Side-chain recognition between a minibinder and the thioesterase YigI

The target is the medium/long-chain acyl-CoA thioesterase YigI from Shewanella.

Target sequence: MTSPVQAEILNRVAEVFDKQVPFHNLLGMDIKHYDIDGVEVVVNMKPELIGNIHQQILHGGVTATVLDVVGGLTAFSGLVASRDDWSVEELQNRLQTLGTIDLRIDYLRPGRGEIFTGTGTVIRAGNRVSVCRMELHNEQGDHIAFGTGTYMVG

Starting binder sequence: GRYLTWDELMEKIAEHHNFDAIDTEILSDSLRDLKEREKEALRRFHGHHHLGIFASEEDFDNWFIDAVYRHFMGEELYEEYRRHR

Modelled complex:
Amino acid sequence: MTSPVQAEILNRVAEVFDKQVPFHNLLGMDIKHYDIDGVEVVVNMKPELIGNIHQQILHGGVTATVLDVVGGLTAFSGLVASRDDWSVEELQNRLQTLGTIDLRIDYLRPGRGEIFTGTGTVIRAGNRVSVCRMELHNEQGDHIAFGTGTYMVG
Amino acid sequence: GRYLTWDELMEKIAEHHNFDAIDTEILSDSLRDLKEREKEALRRFHGHHHLGIFASEEDFDNWFIDAVYRHFMGEELYEEYRRHR
């Protein structure tokens, strides 16, 4: 059961992501789902995102950006989920120092497809640092890329 | 002065960021892995026995200590650390 504070902070983060980050808008990244259970970030293919013009596949940098964003969102939702007695102030303070410490990406298949979905899972968590696994799939369910990231969460 | 040891670096970072033991373990593991990956990337770029501008693994490791300190402790503390090192 999601507390009002948990819902409030995650909705604020999702709104900032969708409305106020120009780079996310440039890439066409949209959050389809963000709560204490998880995150889904979607990018639709468009000509501006092609990295290899001969193969017509998604730019590896776009893949990296999506996975890093998913990783950070996953780390933060994991923090939010860790307690049901957070105050909004506490979570806002934690959010201010959210950041990527390390990101490793394994490109498994060429980025072919029309719709790419990024998801993430927390695999190790301390109080202020966590490790997340992230995956990118196309609309056919093909596994395009795999990421492991270490994040500071406040 | 001298460069911090890895344990001293982790201790300073943990104190500054109020990390618990699990936080510190995760960070240490991640940064050690990153350090080795960076050295391997340099070897691949410059040749298998060459670390670019770094004269030795010790030189690289010491630079890495400073870079991590700067990142996690911030510019003000880094400048103070550099003056006294």
């Amino acid at each position: 059961m999601t507390s009002p504070v948990q819902a409030e902070i995650l909705n604020r983060v999702a709104e900032v992501f969708d409305k106020q980050v120009p780079f996310h808008n440039l890439l066409g990244m949209d959050i389809k789902h963000y709560d204490i259970d998880g995150v889904e970030v979607v990018v639709n293919m468009k000509p501006e995102l092609i990295g290899n013009i001969h193969q017509q596949i998604l730019h590896g940098g776009v893949t990296a950006t999506v996975l890093d964003v998913v990783g950070g969102l996953t780390a933060f939702s994991g923090l939010v989920a860790s307690r049901d007695d957070w105050s909004v102030e506490e979570l806002q303070n934690r959010l201010q120092t959210l950041g990527t410490i390390d990101l490793r990406i394994d490109y498994l298949r060429p980025g072919r497809g029309e719709i790419f979905t990024g998801t993430g899972t927390v695999i190790r968590a301390g109080n202020r640092v966590s490790v997340c696994r992230m995956e990118l799939h196309n609309e056919q369910g093909d596994h395009i890329a795999f990421g492991t990231g270490t994040y500071m969460v406040g | 002065g001298r460069y911090l040891t890895w344990d001293e670096l982790m201790e300073k970072i943990a104190e500054h960021h109020n990390f618990d033991a699990i936080d510190t373990e995760i960070l240490s593991d991640s940064l050690r892995d990153l350090k080795e990956r960076e050295k391997e990337a340099l070897r691949r770029f410059h040749g298998h026995h060459h670390l670019g501008i770094f004269a030795s693994e010790e030189d690289f490791d010491n630079w890495f200590i400073d870079a991590v300190y700067r990142h996690f402790m911030g510019e003000e503390l880094y400048e103070e650390y550099r003056r006294h090192r």

All structures and outcomes here are computed predictions, not measurements.

1. As for the binder mutation L51F, the design is predicted to bind about as well as before. Position 51 lies in a loop, where neither leucine nor the larger phenylalanine keeps any contact with the target. A salt bridge appears elsewhere, between binder D33 and target R104, but brings no evident benefit. The starting design remains the running best.

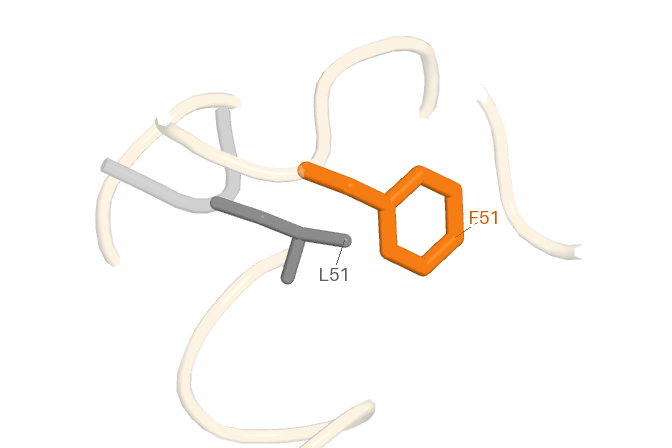
The L51F site, with the old side chain in gray and the new one in orange; target residues, blue in the close-ups, are too distant to appear here. Dashes in these pictures mark polar contacts in a single prediction; a bond that most other predictions lack is treated as absent in the text.

2. Introducing I22Q, D23W and D29Q into the binder's second helix is predicted to lower binding. In the running best, I22 rests against target G126, D29 forms a salt bridge with target R124, and D23 hydrogen-bonds to the backbone of target N127, R128 and V129. The variant cannot be placed reliably on the target. Tryptophan is a poor substitute for a small carboxylate nestled against a loop, and glutamine cannot form a salt bridge, but the share of each mutation is unknown. None is kept.

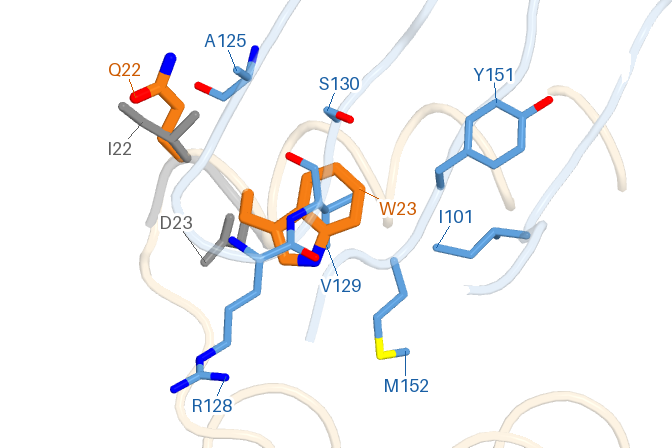
D23W and I22Q superimposed on the earlier pose, near target residues including A125, R128, V129 and M152.

3. The F19R variant shows poorer predicted binding. F19, in the loop between the binder's first two helices, lies against target R128, V129 and M152. No dependable pose emerges with arginine, which probably gives up this largely nonpolar packing while bringing a positive charge close to that of target R128. Phenylalanine stays.

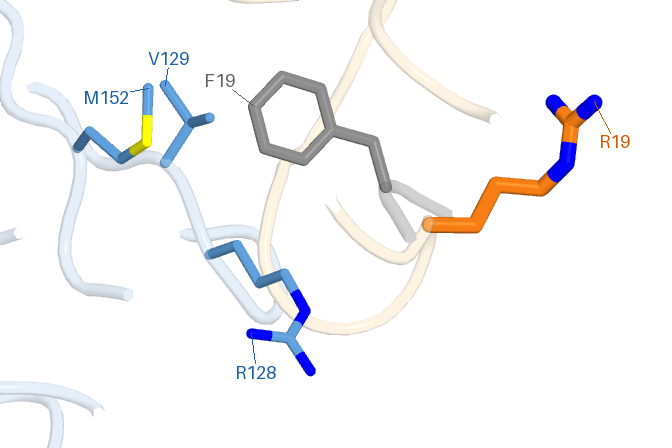
F19R overlaid on the earlier pose, with target R128, V129 and M152.

4. As for I22Y, the binder ends up binding better in the prediction. Near the start of the second helix, isoleucine touches only target G126, whereas tyrosine covers both A125 and G126. These small residues leave the backbone accessible, and a broad ring plausibly fits over it better than a branched side chain does. The gain comes although binder H17 loses a backbone hydrogen bond to target R128, and binder F19 and I26 lose contact with target M152 and A125, respectively. This design becomes the running best.

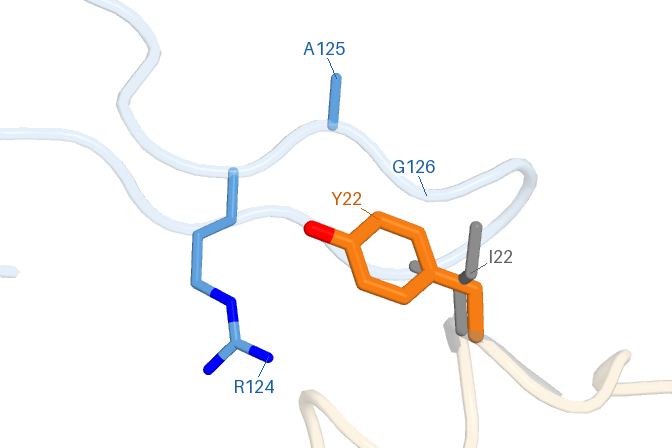
I22Y beside target R124, A125 and G126.

5. Introducing H17W, D23E and I26Y is expected to lower binding sharply. Beforehand, H17 in the first helix only grazes target R128 and M152, D23 holds the backbone of target N127 to V129, and I26 in the second helix sits against target R124 and V129. The variant has no trustworthy pose. Glutamate keeps the charge of aspartate but may reach too far for the same hydrogen bonds, and either aromatic residue could crowd the interface. These possibilities cannot be separated, and all three mutations are dropped.

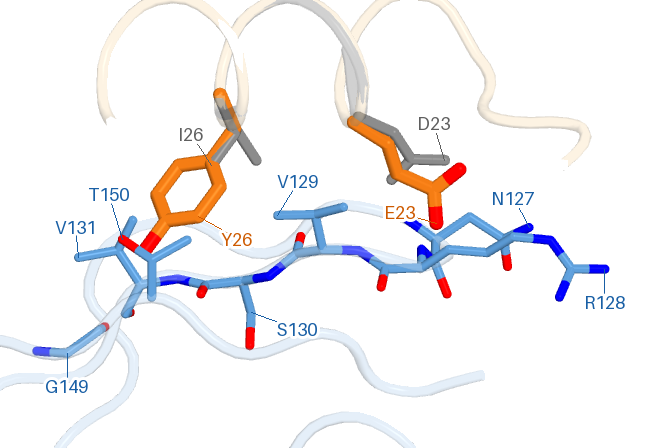
D23E and I26Y placed on the earlier pose, among target residues including N127, R128, V129, V131 and T150.

6. The variant with H17Y, D20G and Y22T shows far poorer predicted binding. H17 and the loop residue D20 make only light contacts in the running best, the latter with target N127, while Y22 covers target A125 and G126. The new contacts are uncertain. Threonine is probably too small to replace the ring, and glycine may loosen the binder's loop, though a cost from H17Y cannot be excluded. The running best is unchanged.

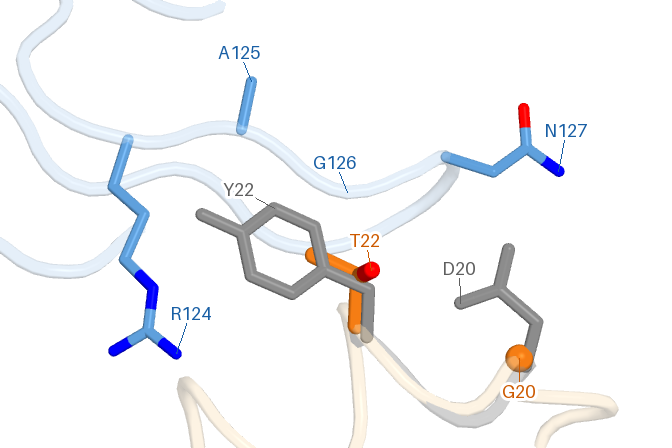
Y22T and D20G with target R124, A125, G126 and N127.

7. As for R37Y, the modelled binder ends up binding worse. R37, farther along the second helix, forms a salt bridge with target D102 and lies against target R104 despite their like charges. Tyrosine keeps neither contact. Binder F19 regains its contact with target M152, but this apparently does not make up for the lost ion pair and packing. Arginine is retained.

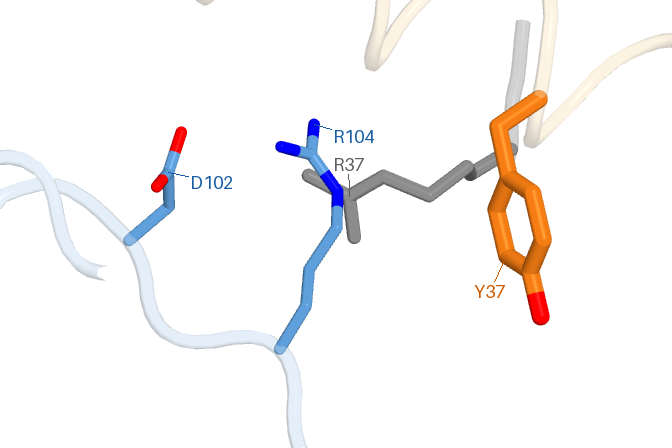
R37Y with target D102 and R104.

8. Introducing I26K is predicted to lower binding greatly. The isoleucine lies against target V129 and R124, a setting suited to a branched hydrocarbon. The lysine variant cannot be positioned with confidence, but a likely difficulty is that its charge would be partly shielded from water and close to the positive target R124. The mutation is discarded.

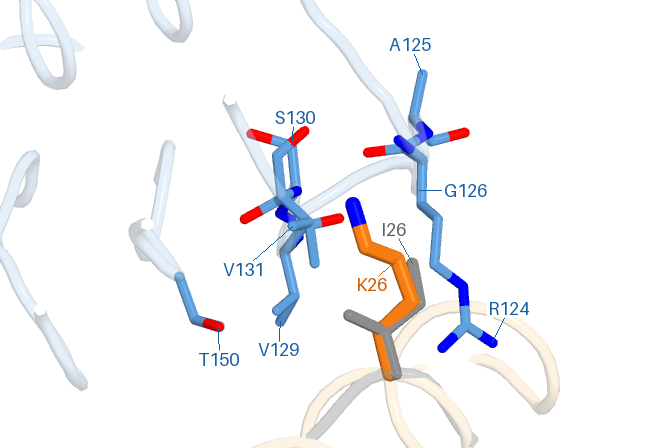
I26K superimposed on the earlier pose, with nearby target residues including R124, V129, V131 and T150.

9. The variant combining H17Y, E25K and R37D shows much poorer computed binding. In the running best, H17 makes only glancing contacts, but E25 pairs with target R124 and R37 with target D102. Reversing both charges on the second helix would turn two attractions into repulsions. That is a reasonable explanation, although no reliable pose supports it and none of the mutations is tested alone. All are left behind.

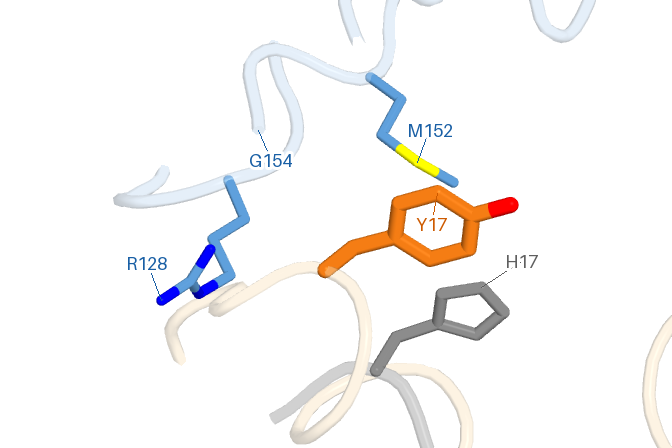
H17Y overlaid on the earlier pose, with target R128, M152 and G154.

10. As for A21P, Y22R and S30A, all in the second helix, the binder is predicted to end up binding worse. Position 21 has no lasting target contact as either alanine or proline. Arginine at 22 gives up the packing on target A125 and G126 and sets a positive charge near target R124, whose salt bridge with binder E25 disappears. Alanine at 30 still touches target T150 but lacks serine's hydrogen bond to it. Binder I26 recovers contact with target A125, yet the combined losses seem to weigh more, and the design is set aside.

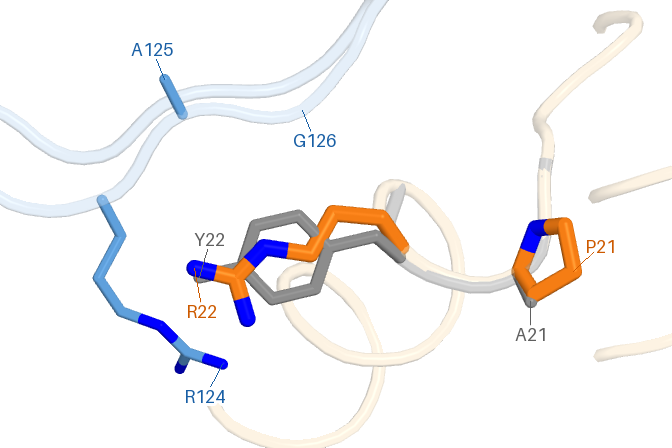
Y22R and A21P near target R124, A125 and G126.

11. Introducing E25W lowers predicted binding to the target. Glutamate forms a salt bridge with target R124, and tryptophan instead lies against the same residue. Aromatic rings can associate favorably with arginine, but here a complementary charge appears to be worth more than the added surface. E25 stays.

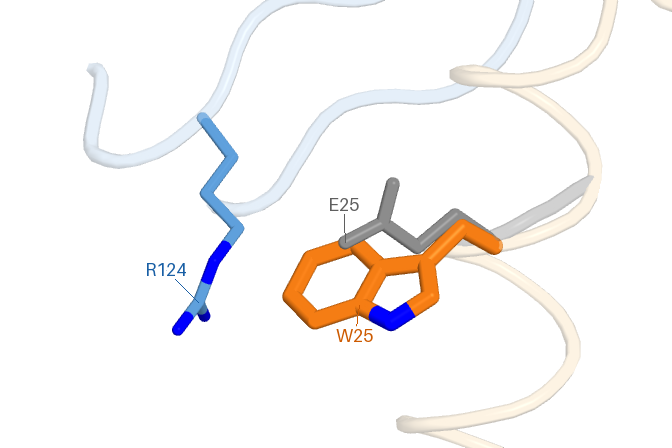
E25W next to target R124.

12. The L34K variant shows better predicted binding. Leucine at this second-helix position scarcely reaches target D102 and has little to offer a carboxylate. Lysine both packs against D102 and forms a salt bridge with it, joining binder R37 about one helical turn away. Binder F19 also regains contact with target M152. The improved charge match is the likeliest source of the gain, and the running best now carries I22Y and L34K.

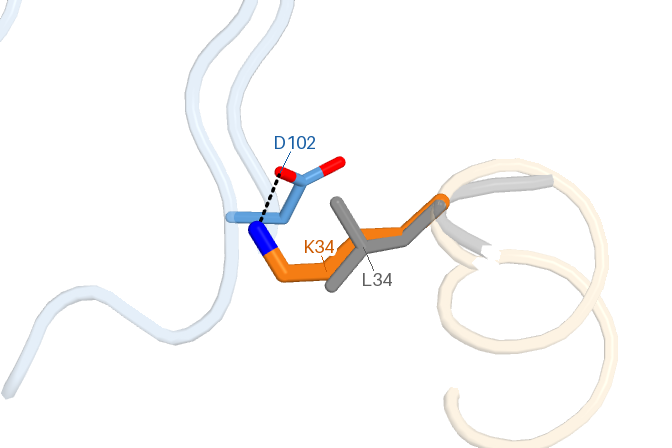
L34K next to target D102.

13. As for F72L, the binder is expected to bind about as well as before. F72, in the third helix, rests on target I101 and M152, which the smaller leucine only brushes. Elsewhere, binder R37 gains packing against target R104, and binder D33 no longer sits close to the like charge of target D102. These shifts may offset the reduced contact, or the ring may contribute little to begin with. The running best stays as it is.

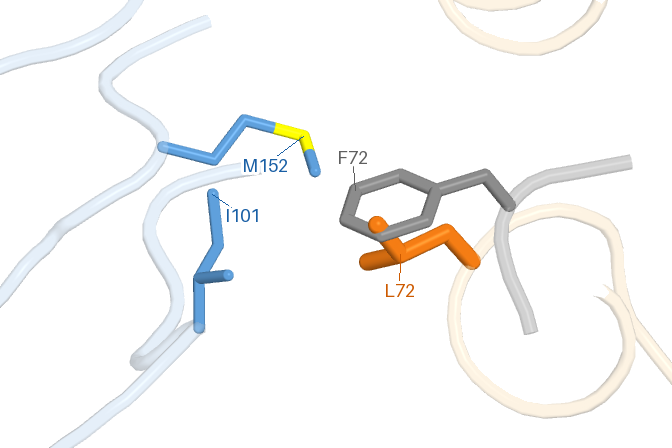
F72L with target I101 and M152.

14. Introducing F45R, H71Q and F72L together is predicted to raise binding. In the third helix, glutamine at 71 forms a hydrogen bond to the backbone of target I101, where histidine has no persistent contact, and L72 again only skims target I101 and M152. Position 45, in the second helix, engages the target with neither side chain. The shifts at binder R37 and D33 recur, while K34 loses its salt bridge to target D102 but stays in contact. Since F72L alone is neutral, the gain seems to require at least one of the other mutations. The new hydrogen bond is a plausible cause, but H71Q is not separated from F45R. All three enter the running best.

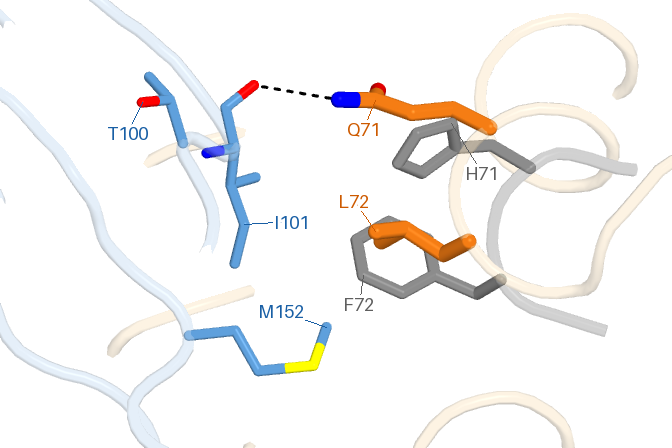
F72L and H71Q with target T100, I101 and M152.

15. The I26K variant of this new running best shows far poorer predicted binding. I26 still lies against target R124 and V129 before the mutation, and lysine again leaves the pose unresolved, as in design 8. The improvements elsewhere apparently do not compensate for a positive charge at this nonpolar contact. Isoleucine is kept.

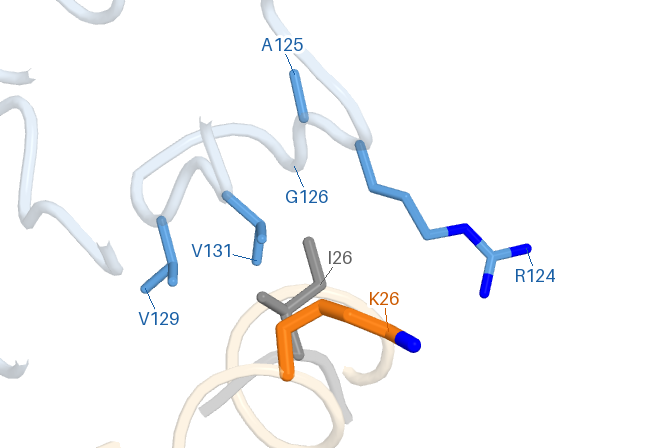
I26K among target R124, A125, G126, V129 and V131.

16. As for N18E, predicted binding ends up about where it was. This binder loop residue keeps its backbone hydrogen bond to target R128, and glutamate adds a salt bridge to the same arginine. The contacts alone do not explain the lack of benefit, though the cost of drawing charged groups away from water may cancel their attraction. The mutation is not carried forward.

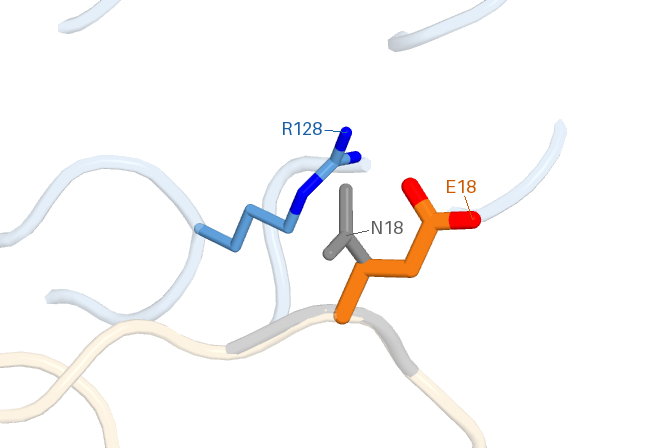
N18E beside target R128.

17. Introducing Y22S, D23H and K34R is expected to lower binding severely. In the running best, Y22 covers target A125 and G126, D23 hydrogen-bonds to the adjoining target backbone, and K34 touches target D102. No convincing pose is found for the variant. Serine removes the ring and histidine removes the carboxylate, which together could release the hold on the target loop. K34R preserves charge, but its own effect is unknown. None is adopted.

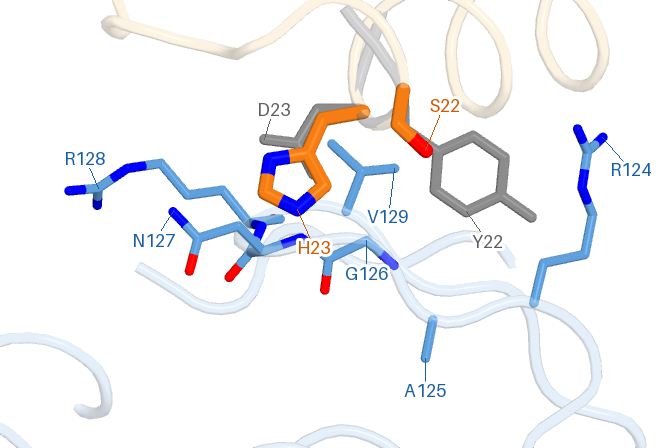
D23H and Y22S placed on the earlier pose, along target R124 to V129.

The best design overall is design 14, which carries I22Y, L34K, F45R, H71Q and F72L. It is predicted to bind far better than the starting design, and its interface is modelled with confidence.

Final binder sequence: GRYLTWDELMEKIAEHHNFDAYDTEILSDSLRDKKEREKEALRRRHGHHHLGIFASEEDFDNWFIDAVYRQLMGEELYEEYRRHR

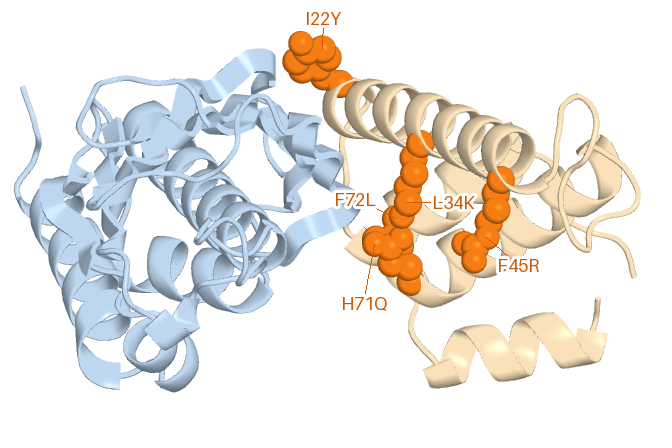
The whole final complex, with the target in pale blue, the binder in pale orange and the side chains that differ from the start as orange spheres.

The predictions favor a binder that fits closely around the target segment from R124 to V129. On the binder, this means an aromatic ring at 22 over target A125 and G126, phenylalanine at 19 against target R128, V129 and M152, and a nonpolar residue such as isoleucine at 26. Aspartate at 23 supplies hydrogen bonds to the target backbone, and every design that replaces it fares worse, although always in company with other mutations.

Along the second helix, the predictions favor complementary charges: acidic residues at 25 and, less certainly, 29 facing target R124, and basic residues at 34 and 37 facing target D102. Binder L27 packs against target I101, while S30 and Q71 offer hydrogen bonds to target T150 and the I101 backbone, though their individual worth is not established. Binder positions 18, 51 and 72 tolerate the substitutions tried. The changes to avoid, as modelled, are a positive charge at 19 or 26 and an aromatic residue in place of the salt bridges at 25 or 37. The combined mutations also argue against reversing those two charges, enlarging residue 23 or giving up the ring at 22.